Mutational analysis of a nanobody designed against a ComEC/Rec2 family competence protein

Target, a ComEC/Rec2 family competence protein from Bacilli (possibly a single domain): MKTIDYLILTHFDKDHVGGADTVLNEVEVLHVITPNYESDRKEYKEYLEAVEAHEIFPIKLTNVFHFNLGSAEFTINPPLKDTYSGDNDYSLVMSVKHGKNSFLFAGDAEEERLTELIESGNLEHTFLKVPHHGRYNDKSSEFFNSIQPNYAVITSSDKHPEEKEVVDALKQLGTEIFVTRNGDIFISSDGESLRITQYQ

Starting nanobody binder, numbered sequentially along the chain: QVQLVESGGGLVQAGGTLKLSCAASGSISSLNRMAWYRQAPGKQRELVASIRINGTLYYADSVKGRFTISKDNAENTLYLRMNSLKPEDTAVYYCKADEIERSELEHYWGQGTQVTVSS

Predicted structure:
């Protein structure tokens, strides 16, 4: 039987909470982890109906949450404020440690959330999944500088490509950049080394 | 296959100066990044300073203006000159090198050298 240990919703915009009800109806989900806010979106209400139907109590994070899967250590950092100007800044930010490798997934975090992350410290990571599909804001350069990544992946499309300012800021750091619009990106870690390959 | 050995740590009074060295077993000119980290008792290891193959320098805010990272490719040695030392600089200092070859990143760490700054 299909079972998922953790379903993590970074925030509740349509693209991120849409389809959560389908996952909940089709697979056994042991834990649901979300930021601590509510949304008016139809997709969020559909999600709420699904969690109620399956008698799941989501963990609405107000504090850092830790869990392990095998030898990988996961840390979920919730937003620090009660309210933000938009859904993107409610993003949960996930850090994964696997031996000598570390991975940061910053959701769609924008200026307000990035400021919080920078001020919290301890941001250095081997790998960065670039927030907000590679859109640039006034905190982007400082955020990347705080991370000092060896590798960065940008999830972008031909219709909505990554912004030049993001690419330039990462190149300034010497970061090797991969964009998903150029083909599938495969990343493997054995805890000692990290391999990234891209197929076109 | 790069071995890193730190030296130059010790006990020093506040306001003093130390120079740490990290001797590498092979060429450092092609390493993508070299860095100094430190770990104080009960704290997480933190990045102090780094130098990338393209010459880009980074310094943590806590050490800017006081510490200088440099490397000598001929001697295969990374340095950290620490001026105006404070008790909060007390930590084990680690040398790190990052090498990327054929799409594979390798991490190399030294064993660390103790720096103790007395008030």

All structures and effects described here came from computational prediction, and none was confirmed by experiment.

The first variant, T56F/L105G, used the starting binder as its template. In CDR2, T56 had hydrogen-bonded to the backbone of target Q172. In CDR3, L105 had packed against target N150, Y151 and L194 and formed a main-chain hydrogen bond with L194. Predicted affinity decreased relative to the template, which was retained. The variant could not be placed reliably on the target, so its contacts were unknown. Glycine may have left the leucine site empty, or phenylalanine may have been too bulky at position 56, but the two effects could not be separated.

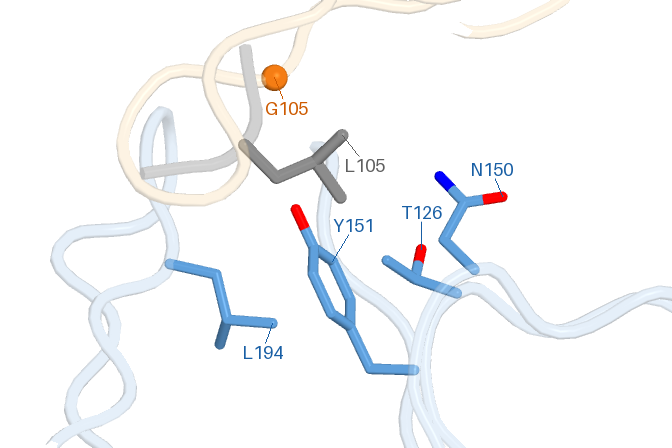
Binder mutation L105G with target T126, N150, Y151 and L194, showing the old side chain in gray, the new residue in orange and target residues in blue. Only one of the repeated predictions is pictured each time, with dashes for its possible hydrogen bonds; the text goes by what most predictions agree on, which may be fewer bonds.

E106K reversed the charge of a CDR3 residue that had only grazed target E192 and S193. The complex was predicted to form more readily, and this variant became the template. K106 was just as peripheral as the glutamate and made no salt bridge. The gain was therefore probably electrostatic: charges act beyond the range of direct contact, and the mutation replaced a likely repulsion from target E192 with an attraction.

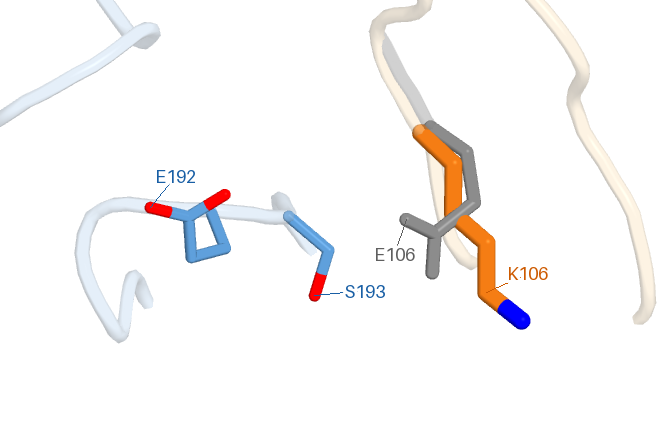
Binder mutation E106K beside target E192 and S193.

E104I altered a CDR3 glutamate that had formed a salt bridge with target R195 and a hydrogen bond with target S193, while packing against both. The variant was predicted to associate more readily than the template and replaced it. I104 kept only the packing on R195. Elsewhere in the binder, L105 packed further against target L194, and R102 lost a backbone hydrogen bond to target R195. Exposed salt bridges often contribute little because both partners are well solvated when apart. Isoleucine may have done better by lying against the aliphatic part of the arginine and by favoring an extended backbone alongside the target strand.

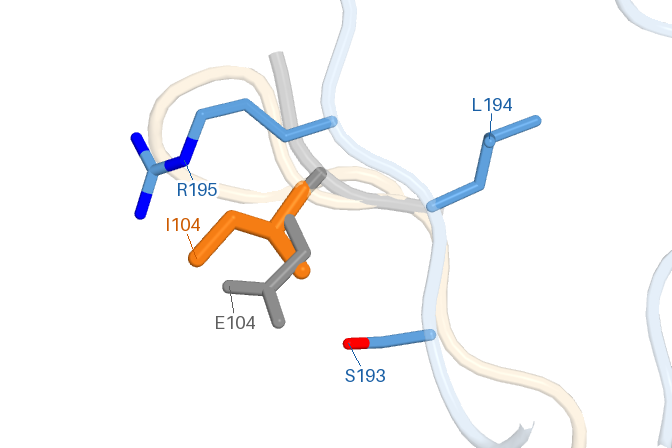
Binder mutation E104I with target S193, L194 and R195.

I100V removed one carbon from a CDR3 side chain that had packed against target Y151. The modelled interface was plausibly as stable as before, and the template was kept. V100 made only marginal contact with the tyrosine. Because shortening the side chain had no evident cost, this patch of packing appeared to make a modest contribution at most.

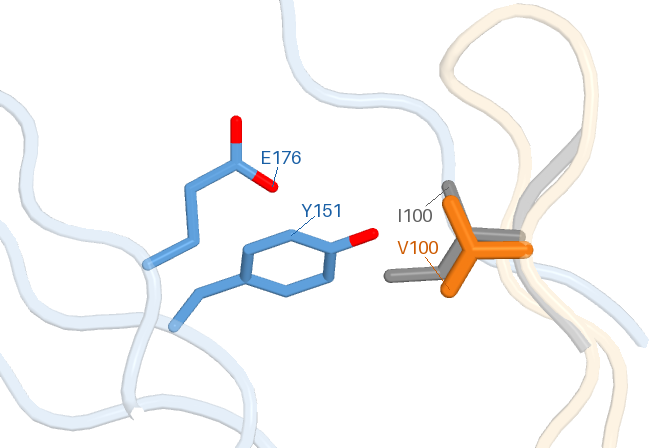
Binder mutation I100V near target Y151 and E176.

R33L placed a hydrophobic residue in CDR1, where the arginine had formed a salt bridge with target E124. Predicted affinity stayed about level, and the template was unchanged. The binder, however, adopted a different pose, in which L33 lightly brushed target L30. The comparison was thus between two binding arrangements and did not show that the salt bridge was dispensable in the original one. R33 may have helped to specify where the binder sat.

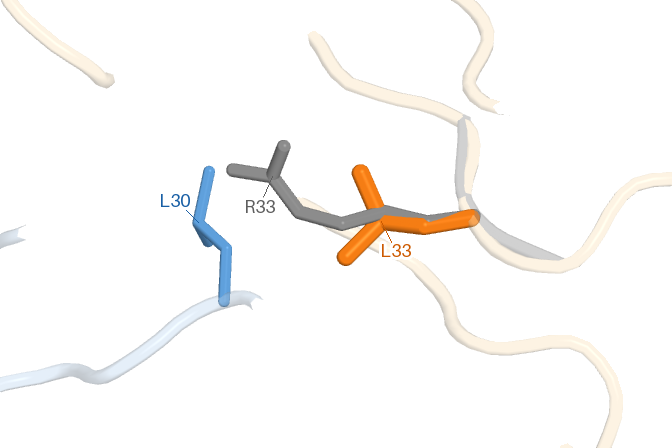
Binder mutation R33L near target L30, with the previous binder superimposed on the new pose.

H107Q changed a CDR3 histidine that had packed against target K100 and hydrogen-bonded to target N101. According to the prediction, the mutation probably impaired binding, and it was not carried forward. Q107 preserved both contacts and also formed hydrogen bonds with K100. The losses appeared in CDR2, where R52 gained a hydrogen bond to target Q148 but gave up its bond to the backbone of target P149 and its packing on target G174. Binder T56 also lost its packing on target L173. The local contacts did not explain the result, although the histidine ring may have seated the binder in a way that the more flexible glutamine did not.

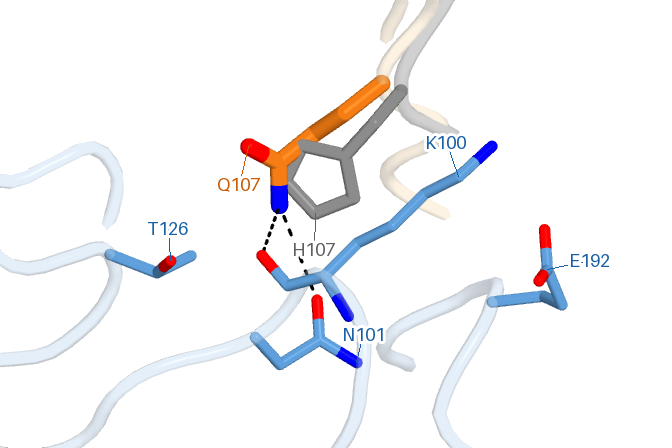
Binder mutation H107Q with target K100, N101, T126 and E192.

K106R exchanged one basic residue for another at the CDR3 position bordering target E192 and S193. Computed affinity roughly matched that of the template, so the lysine was retained. R106 likewise made little contact with either residue. The equivalence of lysine and arginine, together with the advantage of lysine over glutamate, suggested that charge mattered more than shape at this position.

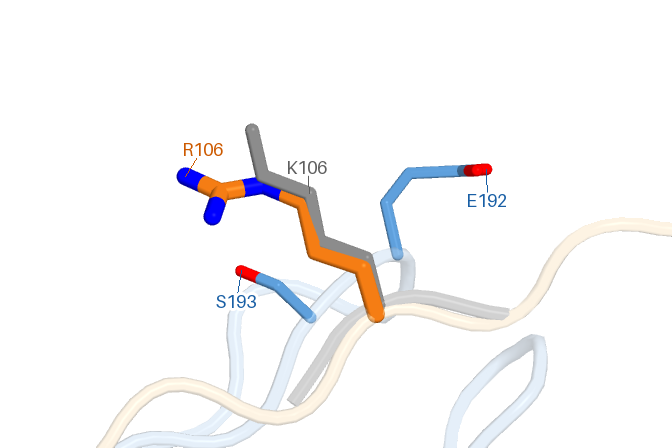
Binder mutation K106R beside target E192 and S193.

L105R introduced a charge at the CDR3 position that had packed against target N150, Y151 and L194 and paired with the L194 backbone. The complex was predicted to form far less readily, and the template was kept. No dependable binding arrangement emerged. As a single mutation, L105R tied the loss directly to this position. A long, charged side chain was probably incompatible with a largely nonpolar site, where it would have had to shed water without finding a compensating partner.

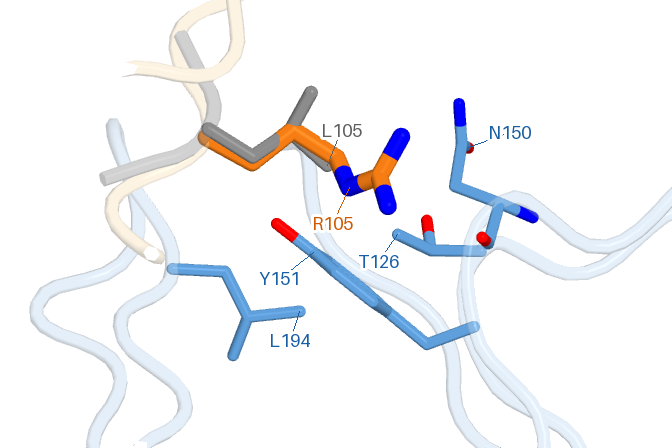
Binder mutation L105R with target T126, N150, Y151 and L194, with the variant superimposed on the template's pose.

H107P returned to the CDR3 histidine that had rested against target K100 and hydrogen-bonded to target N101. This variant was expected to associate far less readily than the template and was discarded. P107 still packed on K100, but the bond to N101 was gone. Proline has neither a polar side chain nor a backbone NH, and its ring may also have distorted the loop close to L105. Since glutamine had kept the N101 bond and still fared worse than histidine, the position seemed to need both hydrogen bonding and a suitable shape.

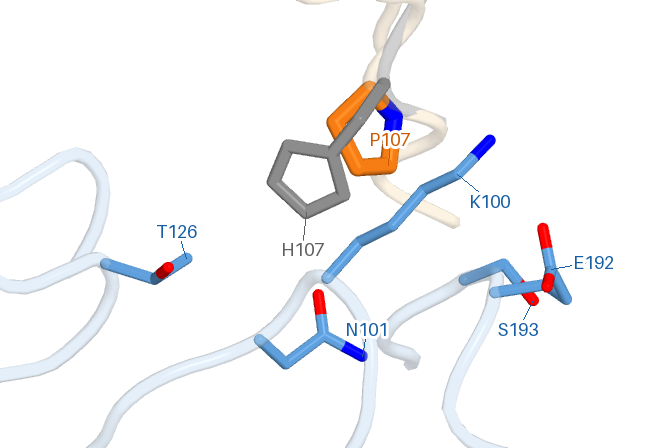
Binder mutation H107P with target K100, N101, T126, E192 and S193.

L105K/H107Y changed two CDR3 residues together. L105 had occupied the site formed by target N150, Y151 and L194, and H107 had engaged target K100 and N101. The modelled interface was plausibly much less stable, and the template remained in place. The position of the variant on the target was too uncertain for contacts to be assigned. By analogy with L105R, the charged lysine could have accounted for the loss, but tyrosine was never tested alone at position 107 and its effect remained unknown.

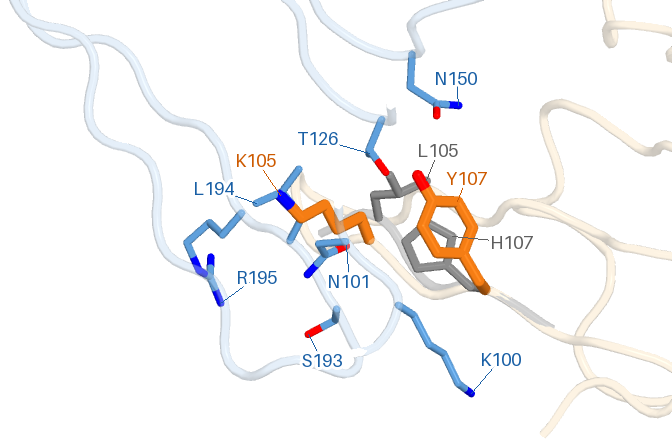
Binder mutations L105K/H107Y with target K100, N101, T126, N150, S193, L194 and R195, with the variant superimposed on the template's pose.

R52L replaced a CDR2 arginine that had hydrogen-bonded to the backbones of target Q148, P149 and L173 and packed against target G174. Predicted affinity fell relative to the template, and the mutation was not adopted. L52 packed on L173 but could form none of these hydrogen bonds. In addition, binder T56 lost its contacts with target Q172 and L173, and framework residue L47 lost its packing on target E124. The guanidinium group had probably fastened CDR2 by donating to several backbone carbonyls at once, a role that a nonpolar side chain could not fill.

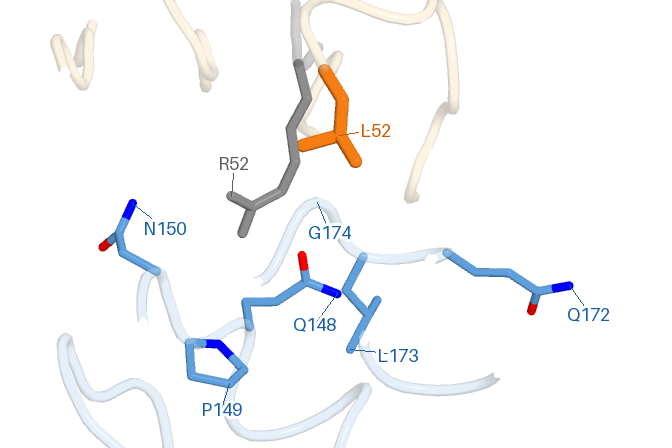
Binder mutation R52L with target Q148, P149, N150, Q172, L173 and G174.

T56A/S103G reduced the size of one residue in CDR2 and one in CDR3. T56 had hydrogen-bonded to the backbone of target Q172 and packed on target L173, while S103 had formed a main-chain hydrogen bond with target I196. The prediction indicated that the pair probably improved binding by a large margin, and the variant became the template. A56 lost the bond to Q172 but still packed on L173, G103 kept the bond to I196, and binder N54 gained a hydrogen bond to the backbone of target K171. Alanine may have let CDR2 settle closer to the target helix, and glycine may have eased the backbone geometry beside the target strand. Neither mutation was tested alone, so the gain could not be assigned to either.

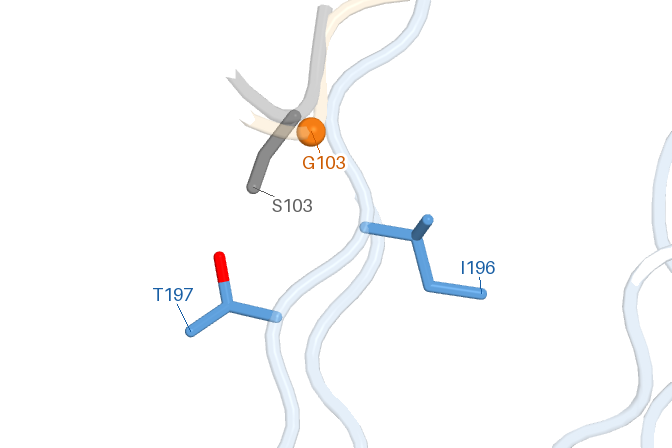
Binder mutation S103G with target I196 and T197.

R33N/L105A combined mutations in CDR1 and CDR3. R33 had formed the salt bridge with target E124, and L105 had packed against target N150, Y151 and L194 while pairing with the L194 backbone. Computed affinity decreased sharply, and the template was retained. The prediction did not yield a trustworthy pose. Alanine was probably too small to fill the leucine site, but asparagine also removed the positive charge opposite E124, and either change or both could have been responsible.

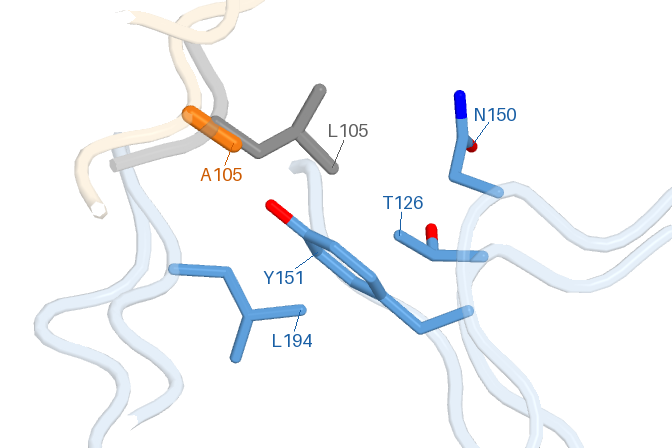
Binder mutation L105A with target T126, N150, Y151 and L194, with the variant superimposed on the template's pose.

L105I substituted an isomer for the CDR3 leucine that had sat against target N150, Y151 and L194. The complex was predicted to form far less readily, and the template was again kept. I105 preserved all three packing contacts and the main-chain bond to L194, and it also reached target T126, while binder I100 lost its packing on target Y151. These changes did not account for so large an effect, particularly as I100V had been tolerated. Isoleucine branches closer to the backbone than leucine does, which suggested that the site was sensitive to exact shape as well as hydrophobicity.

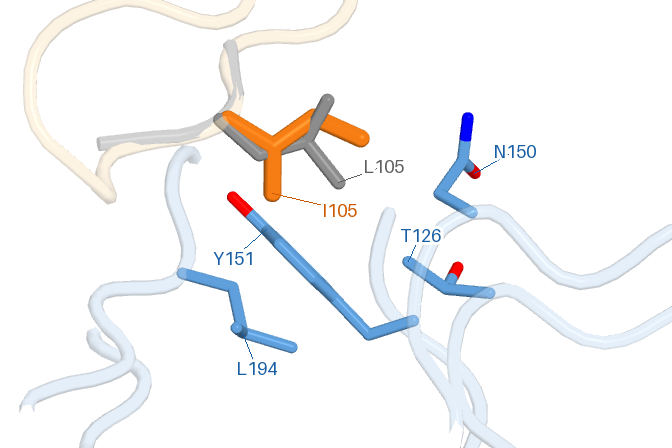
Binder mutation L105I with target T126, N150, Y151 and L194.

Y58S/G103D altered a CDR2 tyrosine that had packed on target Q148 and the CDR3 glycine that had formed a main-chain hydrogen bond with target I196. The variant was predicted to associate far less readily than the template and was not adopted. S58 scarcely reached Q148, binder L47 lost its packing on the same residue, and binder A56 lost its packing on target L173. D103 kept the bond to I196, packed on target R195 and T197 and formed a salt bridge with R195, while binder Q44 gained a hydrogen bond to target N122. The new contacts evidently did not compensate. Removal of the aromatic ring may have loosened the CDR2 side of the interface, but a cost from aspartate at position 103 could not be excluded.

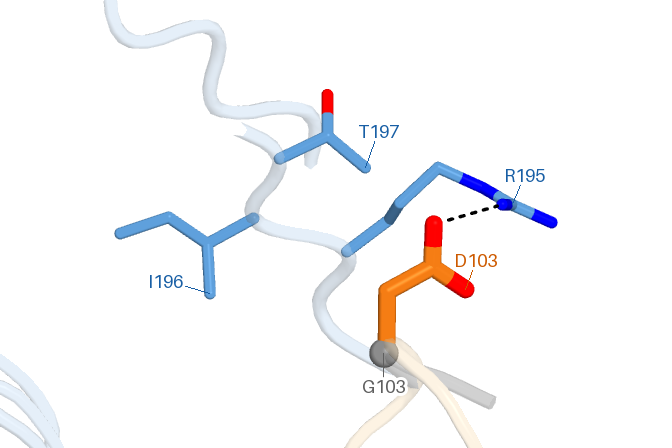
Binder mutation G103D with target R195, I196 and T197.

The best design overall was T56A/S103G/E104I/E106K. It had a confidently modelled interface and was predicted to bind far better than the starting nanobody.

Final binder: QVQLVESGGGLVQAGGTLKLSCAASGSISSLNRMAWYRQAPGKQRELVASIRINGALYYADSVKGRFTISKDNAENTLYLRMNSLKPEDTAVYYCKADEIERGILKHYWGQGTQVTVSS

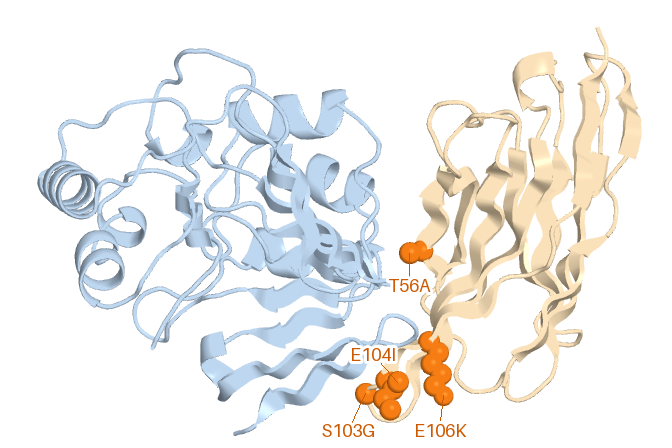
The final complex, with the target in pale blue, the binder in pale orange and the side chains that differ from the starting design as orange spheres.

Overall, the predictions favored a binder whose CDR3 paired through its backbone with target L194 and I196 and placed a leucine, L105, against target N150, Y151 and L194. Every variant that replaced this leucine fared worse, and both arginine and isoleucine were strongly disfavored on their own. Histidine was preferred over glutamine and proline at binder position 107, facing target K100 and N101. Isoleucine was preferred over glutamate at position 104, against target R195, and a basic residue suited position 106, near target E192. Position 100 accepted isoleucine or valine.

Outside CDR3, the predictions favored arginine at binder position 52 to engage the backbones of target Q148, P149 and L173. Small residues at positions 56 and 103 were favored as a pair. The best design also kept R33 and Y37 against target E124, Y58 against target Q148 and D98 against target N150, although their individual contributions were not established. The changes to avoid were substitutions of L105 or H107, loss of the hydrogen-bonding side chain at position 52, and the Y58S/G103D combination. A salt bridge to target R195 was not in itself a sign of better predicted binding.